Client: A tryptophan sits on a helix at one end of the site on my target, a DUF4145 domain-containing protein from Gammaproteobacteria.

The target sequence is: MRYFDCTKFDYKKFNITETSDLIERDKAAYKHSFQQWINSEIDNIVERKWEIENIRVVDETGDFIRLIKEAELSYSLGAYFSTIALVGVASEDLCRYFAEKQGHQKLTNHSQFDRINKLNELGIISSSVHSKFDKIRKIRNNCLHFNEGFKSQKRDDLKIEAASCINDL

The starting minibinder, of 64 residues, is: SDKEMIEEFERKYEQLKEMLKNSSGFSRKMIIIDLPQIIHQLESLGFYKLYNKAKKLLKEYQNQ

Computed backbone of the complex, before any changes:
Amino acid sequence: MRYFDCTKFDYKKFNITETSDLIERDKAAYKHSFQQWINSEIDNIVERKWEIENIRVVDETGDFIRLIKEAELSYSLGAYFSTIALVGVASEDLCRYFAEKQGHQKLTNHSQFDRINKLNELGIISSSVHSKFDKIRKIRNNCLHFNEGFKSQKRDDLKIEAASCINDL
Amino acid sequence: SDKEMIEEFERKYEQLKEMLKNSSGFSRKMIIIDLPQIIHQLESLGFYKLYNKAKKLLKEYQNQ
């Protein structure tokens, strides 16, 4: 199977010159189609936004906050693979932050598996929080190779990530 | 040439058809948004035979 750009036609590949009017018509058509898609999906997008539990605001790095906001947007749009990838990166960043904050800088170079186990042994994270980070880790590792089981977990992925990122514990 | 362009659009059409057949949920919605753009391009270039096929395919999946 070959990748094709179904949005932008490559007029240059076919030796078509003076393409500016053609490109502008293509852009206008895409704008209309995308607006129609948004209109048809907007209620679903909003509902998915409200499926995400409120995240308790804490003092976190800007990178973590940006990753979470991007994950939330991706989930609302139904891009669940992107959501899981971003949650996975955000959870690792948060665990590295906890390790650094508590003086365990060496854990920043370990695997997430080792990092969360050690953070739990040290009492920095509870067994409940450890379980949530471990679940996120497993879900991200599994999504590379899984179709149907992955789909059944998509709505819970952001919920689990939001609960796991609650810094009140 | 027109022949090369028609062949490229036919490959795009067949790939979208196959991807839609094997898709569901959001992945299907992401694929189906490509059809209106292809339909526009086919109409704009005057490739009406494939244009009509693509319109039929879109209608088939919009009712699901």

How do they meet?

Consultant: All structures and binding changes here are computed, and none is confirmed by measurement. That tryptophan, target Trp37, touches Phe26 and Ile33 on the binder's second helix. Further along, binder Gln37 and Gln41 hydrogen-bond to the target's backbone, while the first helix lies against the target's N-terminal stretch. From here on, residues are the binder's unless assigned to the target.

Client: Would Ile33Lys + Gln41Met be a step backward?

Consultant: Yes, predicted binding worsens, so the starting design stays. Ile33 rests against target Phe34 and Trp37, and Gln41 bonds to the backbone of target Thr7. The variant cannot be placed reliably, so its contacts are unknown. Either a charge beside aromatic rings or the missing amide could be responsible.

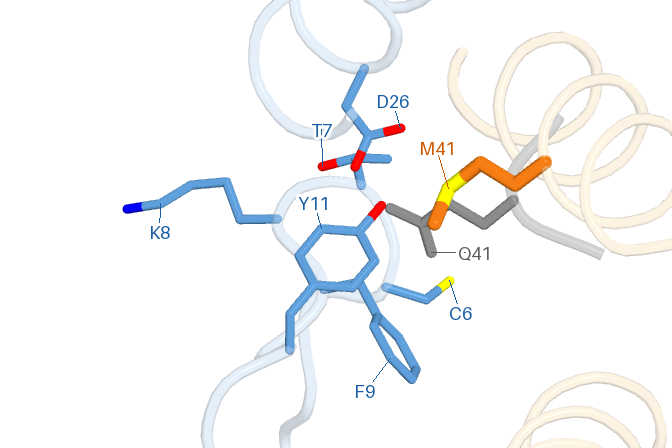
Gln41Met, old side chain gray and new orange, with target residues including Thr7 and Phe9 in blue. Throughout, dashed lines are the polar contacts of just the one model drawn; only those that persist from model to model count as bonds in the text.

Client: Could Arg11Glu weaken the interaction?

Consultant: Unlikely; it is predicted to strengthen it, and is carried forward. On the first helix, Arg11 sits near another positive charge, target Arg2. Glutamate keeps the contact with target Phe4 and forms a salt bridge with that arginine, so the gain plausibly comes from turning repulsion into attraction.

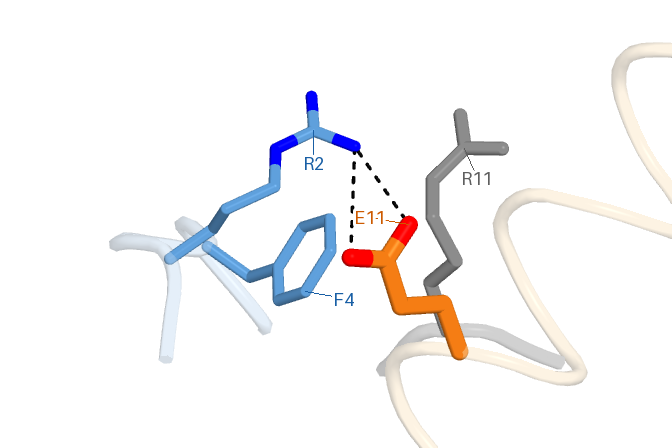
Arg11Glu with target Arg2 and Phe4.

Client: How does Met19Gln change affinity?

Consultant: It probably leaves predicted affinity unchanged, and is not kept. Both side chains touch target Met1, which seems indifferent to the added polarity.

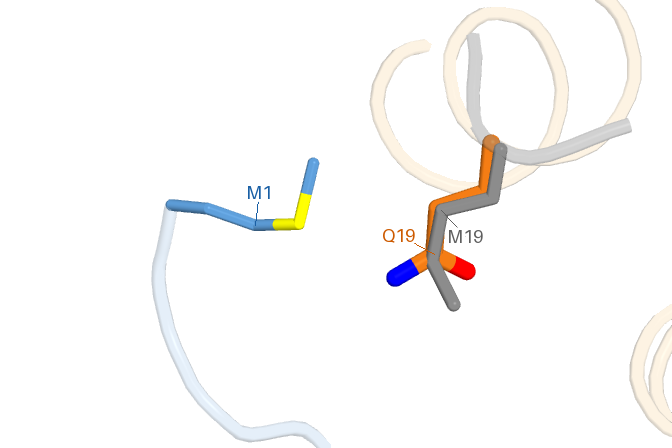
Met19Gln with target Met1.

Client: Would Pro36Lys help or hurt the interaction?

Consultant: Help, by a large predicted margin, and it joins the design. Proline only grazes target Ser33, whereas lysine lies against it and hydrogen-bonds to target Gln36. Neighbouring Ile33 also gains contact with target Tyr30. Removing a proline may additionally steady the second helix, though this step cannot separate those effects.

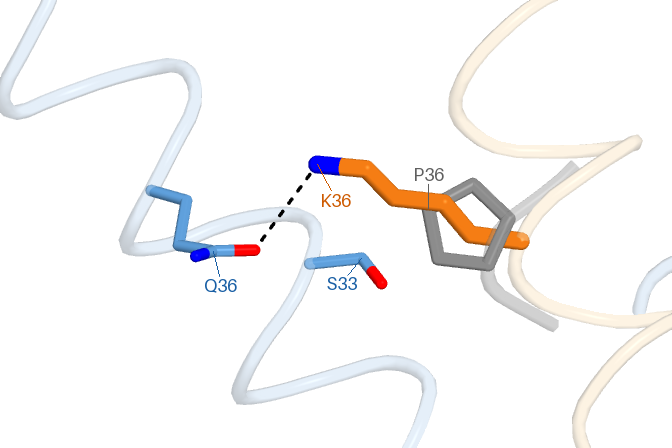
Pro36Lys with target Ser33 and Gln36.

Client: Is complex formation favoured or disfavoured by Lys29Asp + Leu45Phe?

Consultant: Favoured in the predictions, and both are kept. Asp29 adds a hydrogen bond to the existing contact with target Trp37, despite the like charge of target Glu41 nearby. At the second helix's other end, leucine touches only target Phe9, while the larger phenylalanine also reaches target Tyr11 and Ile16. Either replacement could supply the gain.

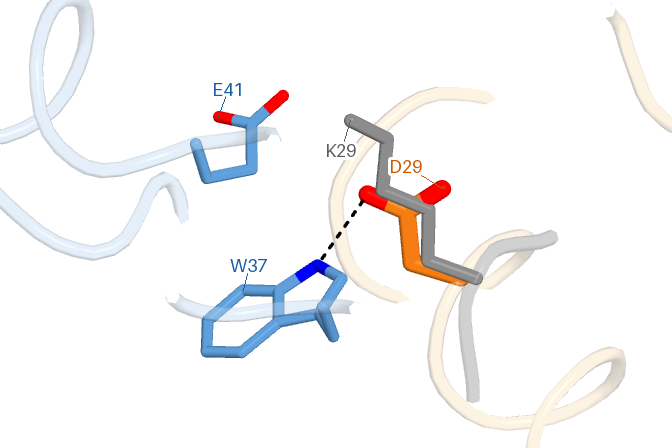
Lys29Asp with target Trp37 and Glu41.

Client: Is the Glu8Arg + Gln37Met variant worse at binding than the best design so far?

Consultant: Yes, it is predicted to be worse, and is dropped. Arg8 gives up the salt bridge to target Lys13 and brings positive charge near target Arg2. Met37 still touches the target but cannot reproduce glutamine's hydrogen bonds to the backbone of target Thr7, Asp26 and Tyr30. Both losses may matter.

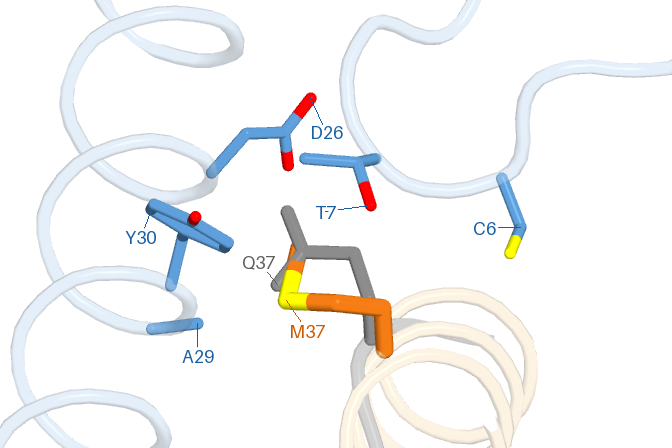
Gln37Met with target Thr7, Asp26 and Tyr30.

Client: Would Asp34Glu set the binder back?

Consultant: No, the prediction is more like standing still, so Asp34 stays. Either acid touches target Cys6, and the longer one finds no new partner.

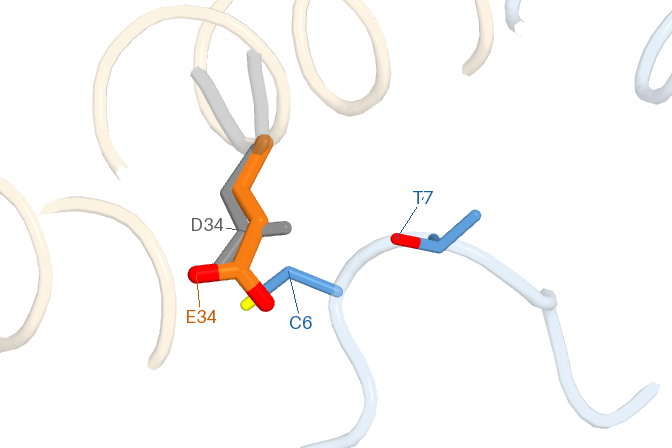
Asp34Glu with target Cys6 and Thr7.

Client: Could Met19Gln weaken the interaction in the current design?

Consultant: Unlikely; modelled binding stays similar. Met19 now has no consistent target contact, and glutamine regains one with target Met1, apparently too minor to matter. Methionine remains.

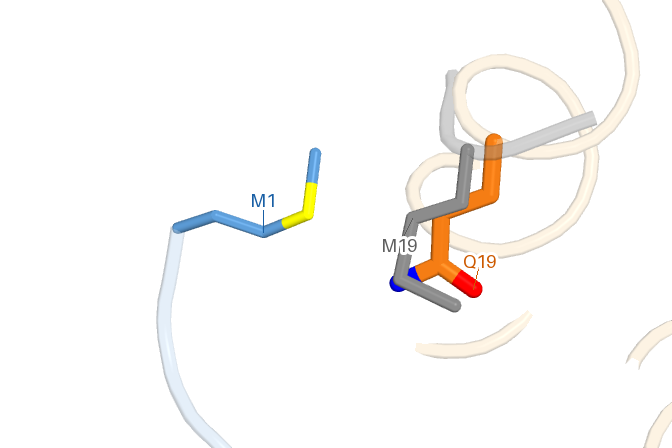
Met19Gln beside target Met1.

Client: What does Ser44Asn do to affinity?

Consultant: Probably nothing, according to the predictions, so Ser44 remains. Serine has no steady partner, while asparagine hydrogen-bonds to target Arg25. That bond may merely replace ones with water.

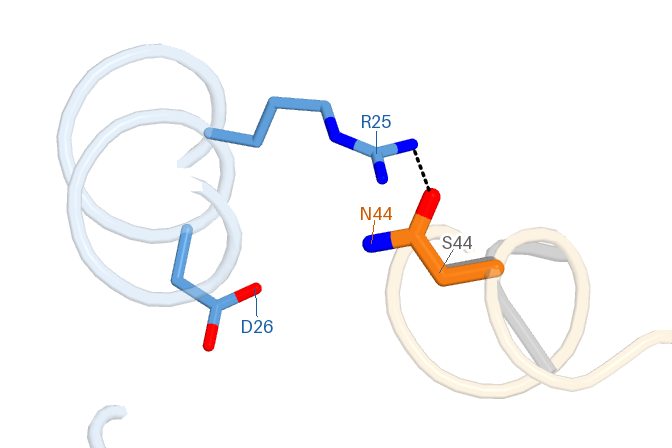
Ser44Asn with target Arg25 and Asp26.

Client: Would Lys12Tyr + Leu16His help or hurt?

Consultant: They are expected to hurt, and neither is kept. On the first helix, Tyr12 retains lysine's contact with target Phe4 and adds target Cys6, but His16 hardly reaches that cysteine, which leucine rests against. Gln41 also loses its bonds to the backbone of target Cys6 and Thr7, suggesting a poorer fit along this loop.

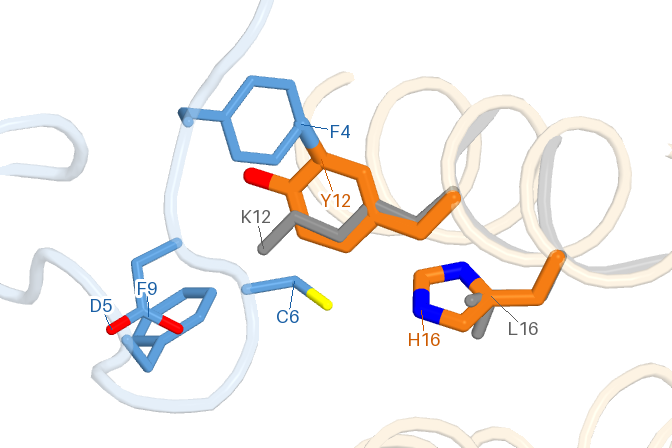
Lys12Tyr + Leu16His with target Phe4 and Cys6.

Client: Does Glu8Ala + Lys12Ile favour or disfavour complex formation?

Consultant: It strongly disfavours it in the predictions, and is discarded. Both positions keep touching target Phe4 and gain target Phe9, and Ile12 adds target Cys6, but the salt bridge from Glu8 to target Lys13 disappears. Extra nonpolar contact seems a poor substitute for these charged residues, though their shares of the loss are unknown.

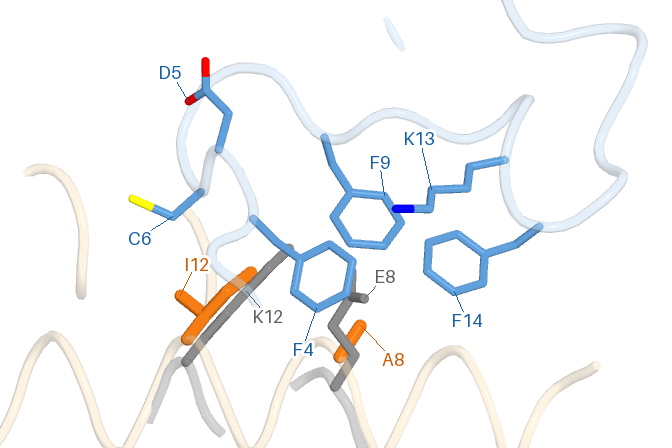
Glu8Ala + Lys12Ile with target Phe4, Phe9, Lys13 and Phe14.

Client: Does Leu16Tyr + Phe45Tyr bind worse than the best design so far?

Consultant: Yes, computed binding is worse, so both are dropped. Tyr16 touches target Cys6 as leucine does, but Tyr45 loses target Tyr11, and Gln41 again loses its backbone bonds. The larger, more polar side chains may fit less well here.

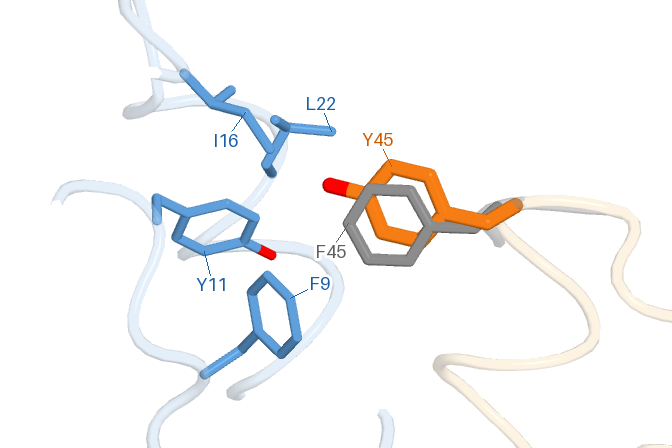
Phe45Tyr with target Phe9, Tyr11 and Ile16.

Client: Would Tyr61Phe be a step backward?

Consultant: No, predicted binding holds level, and Tyr61 stays. This position is on the third helix, where neither ring makes lasting contact with the target.

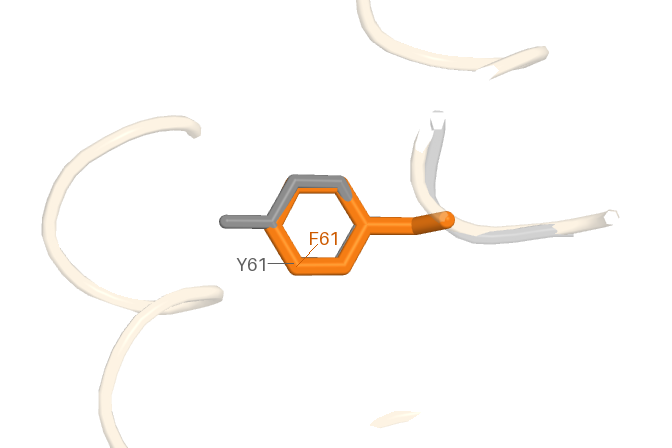
Tyr61Phe, with no target residue near enough to draw.

Client: Could Lys12Leu + Ile33Gln weaken the interaction?

Consultant: Yes, weakening is predicted, and the pair is set aside. Leu12 adds contact with target Cys6, while Gln33 trades packing against target Tyr30, Phe34 and Trp37 for hydrogen bonds to target Ser33 and the backbone of target Phe34. Gln41's backbone bonds also go. Leaving the aromatic patch may be costly, but this step does not isolate that.

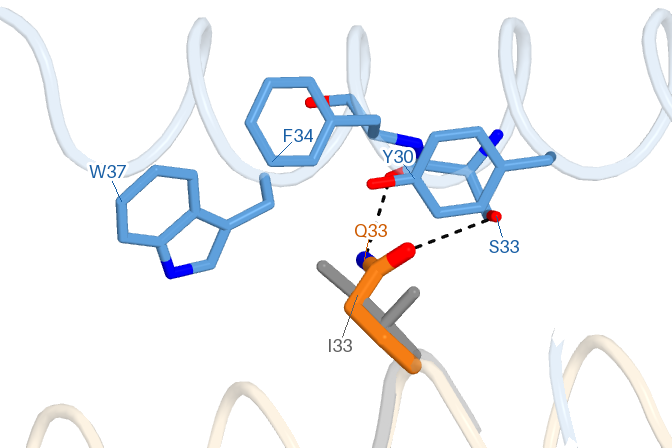
Ile33Gln with target Tyr30, Ser33, Phe34 and Trp37.

Client: How does Ile33Tyr alone change affinity?

Consultant: It lowers predicted affinity sharply, so Ile33 stays. Tyrosine still touches target Tyr30 and Phe34, and even bonds to the former's backbone, but loses target Trp37. Gln37 also loses its bond to target Thr7. A compact, branched hydrocarbon seems to fit these rings better than a bulky side chain with a polar tip.

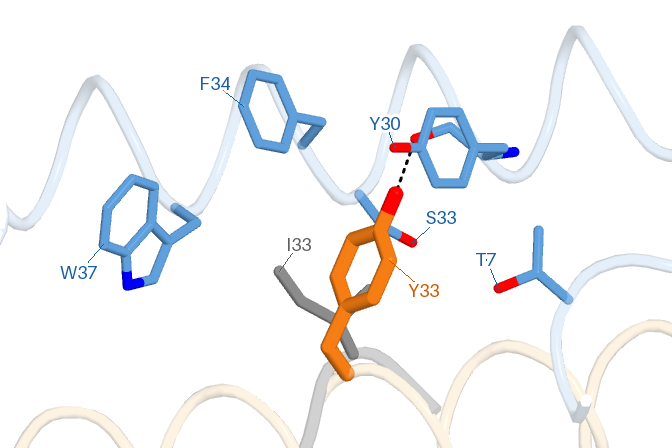
Ile33Tyr with target Tyr30, Phe34 and Trp37.

Client: Would Phe26Tyr help or hurt?

Consultant: Neither, really, as modelled, and Phe26 is retained. Tyrosine loses target Leu77 but still covers target Trp37, Gly78 and Ala79, which is apparently enough.

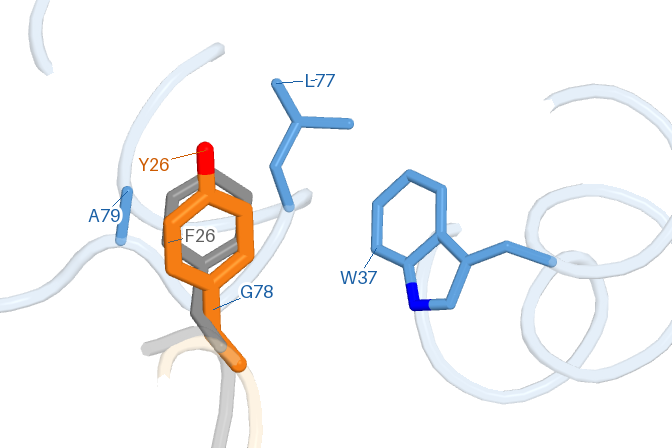
Phe26Tyr with target Trp37, Leu77, Gly78 and Ala79.

Client: Is complex formation favoured or disfavoured by Phe26Ile + Gln37Phe?

Consultant: Heavily disfavoured, the predictions say, so neither is adopted. Ile26 keeps all of phenylalanine's partners. Phe37 lies against target Thr7, Asp26 and Tyr30 but cannot hydrogen-bond to their backbone as glutamine does. That echoes the step with Gln37Met, although a cost from the smaller Ile26 cannot be excluded.

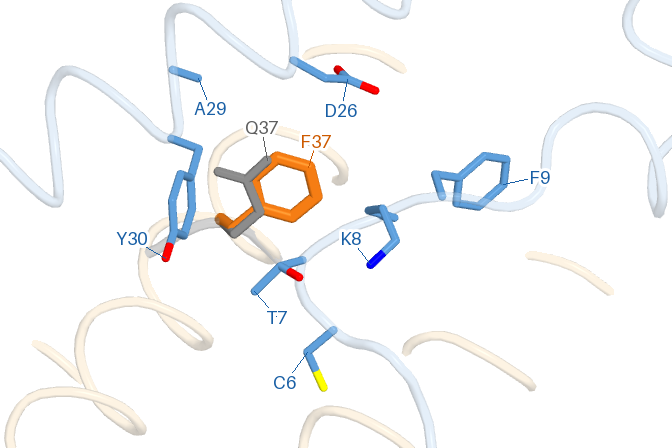
Gln37Phe with target Cys6, Thr7, Asp26 and Tyr30.

Client: Is the His40Phe variant worse at binding than the best design so far?

Consultant: No, they are predicted to be comparable, and His40 stays. Phenylalanine keeps the contacts with target Arg25 and Ala29 but loses target Asp26, suggesting that histidine's hydrogen bond to it adds little.

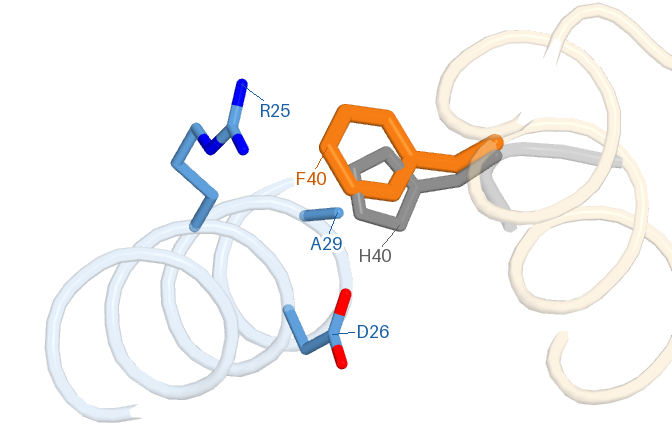
His40Phe with target Arg25, Asp26 and Ala29.

Client: Would Ile38Val + His40Phe be a step backward?

Consultant: No, expected binding stands about still, and the pair is not taken up. The smaller valine touches target Cys6 just as isoleucine does, and Phe40 behaves as before.

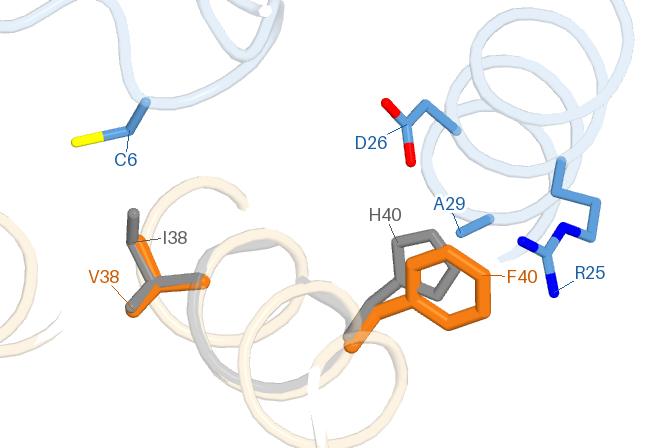
Ile38Val + His40Phe with target Cys6, Arg25, Asp26 and Ala29.

Client: Which design is best overall?

Consultant: The one carrying Arg11Glu + Lys29Asp + Pro36Lys + Leu45Phe. It is predicted to bind far better than the start, with a confidently modelled interface.

Its sequence is: SDKEMIEEFEEKYEQLKEMLKNSSGFSRDMIIIDLKQIIHQLESFGFYKLYNKAKKLLKEYQNQ

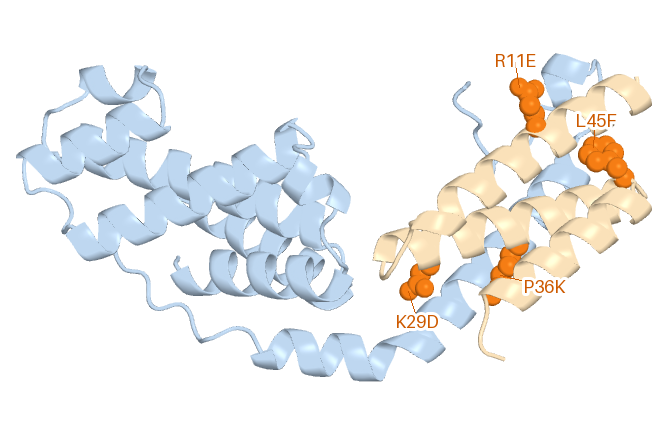
The final complex, target pale blue and binder pale orange, with side chains that differ from the start as orange spheres.

Client: What does this target want from a binder?

Consultant: On the first helix, the predictions favour acids facing the target's positive charges: Glu11 for target Arg2 and, on evidence from paired replacements, Glu8 for target Lys13. On the second, they favour compact, nonpolar Ile33 against target Tyr30, Phe34 and Trp37, and lysine over proline at 36. The amides of Gln37 and Gln41 appear suited to the target's backbone, though neither is changed alone. Asp29, bonding to target Trp37, and Phe45, covering target Phe9, Tyr11 and Ile16, are favoured as a pair. Positions 19, 26, 34, 38, 40, 44 and 61 each tolerate a replacement without clear gain.

The predictions argue against arginine near target Arg2, tyrosine and probably other polar residues at 33, and probably nonpolar residues at 37. Every pair that replaces Lys12 with a more hydrophobic residue also fares worse despite added contacts there, so touching more of this target does not by itself improve predicted binding.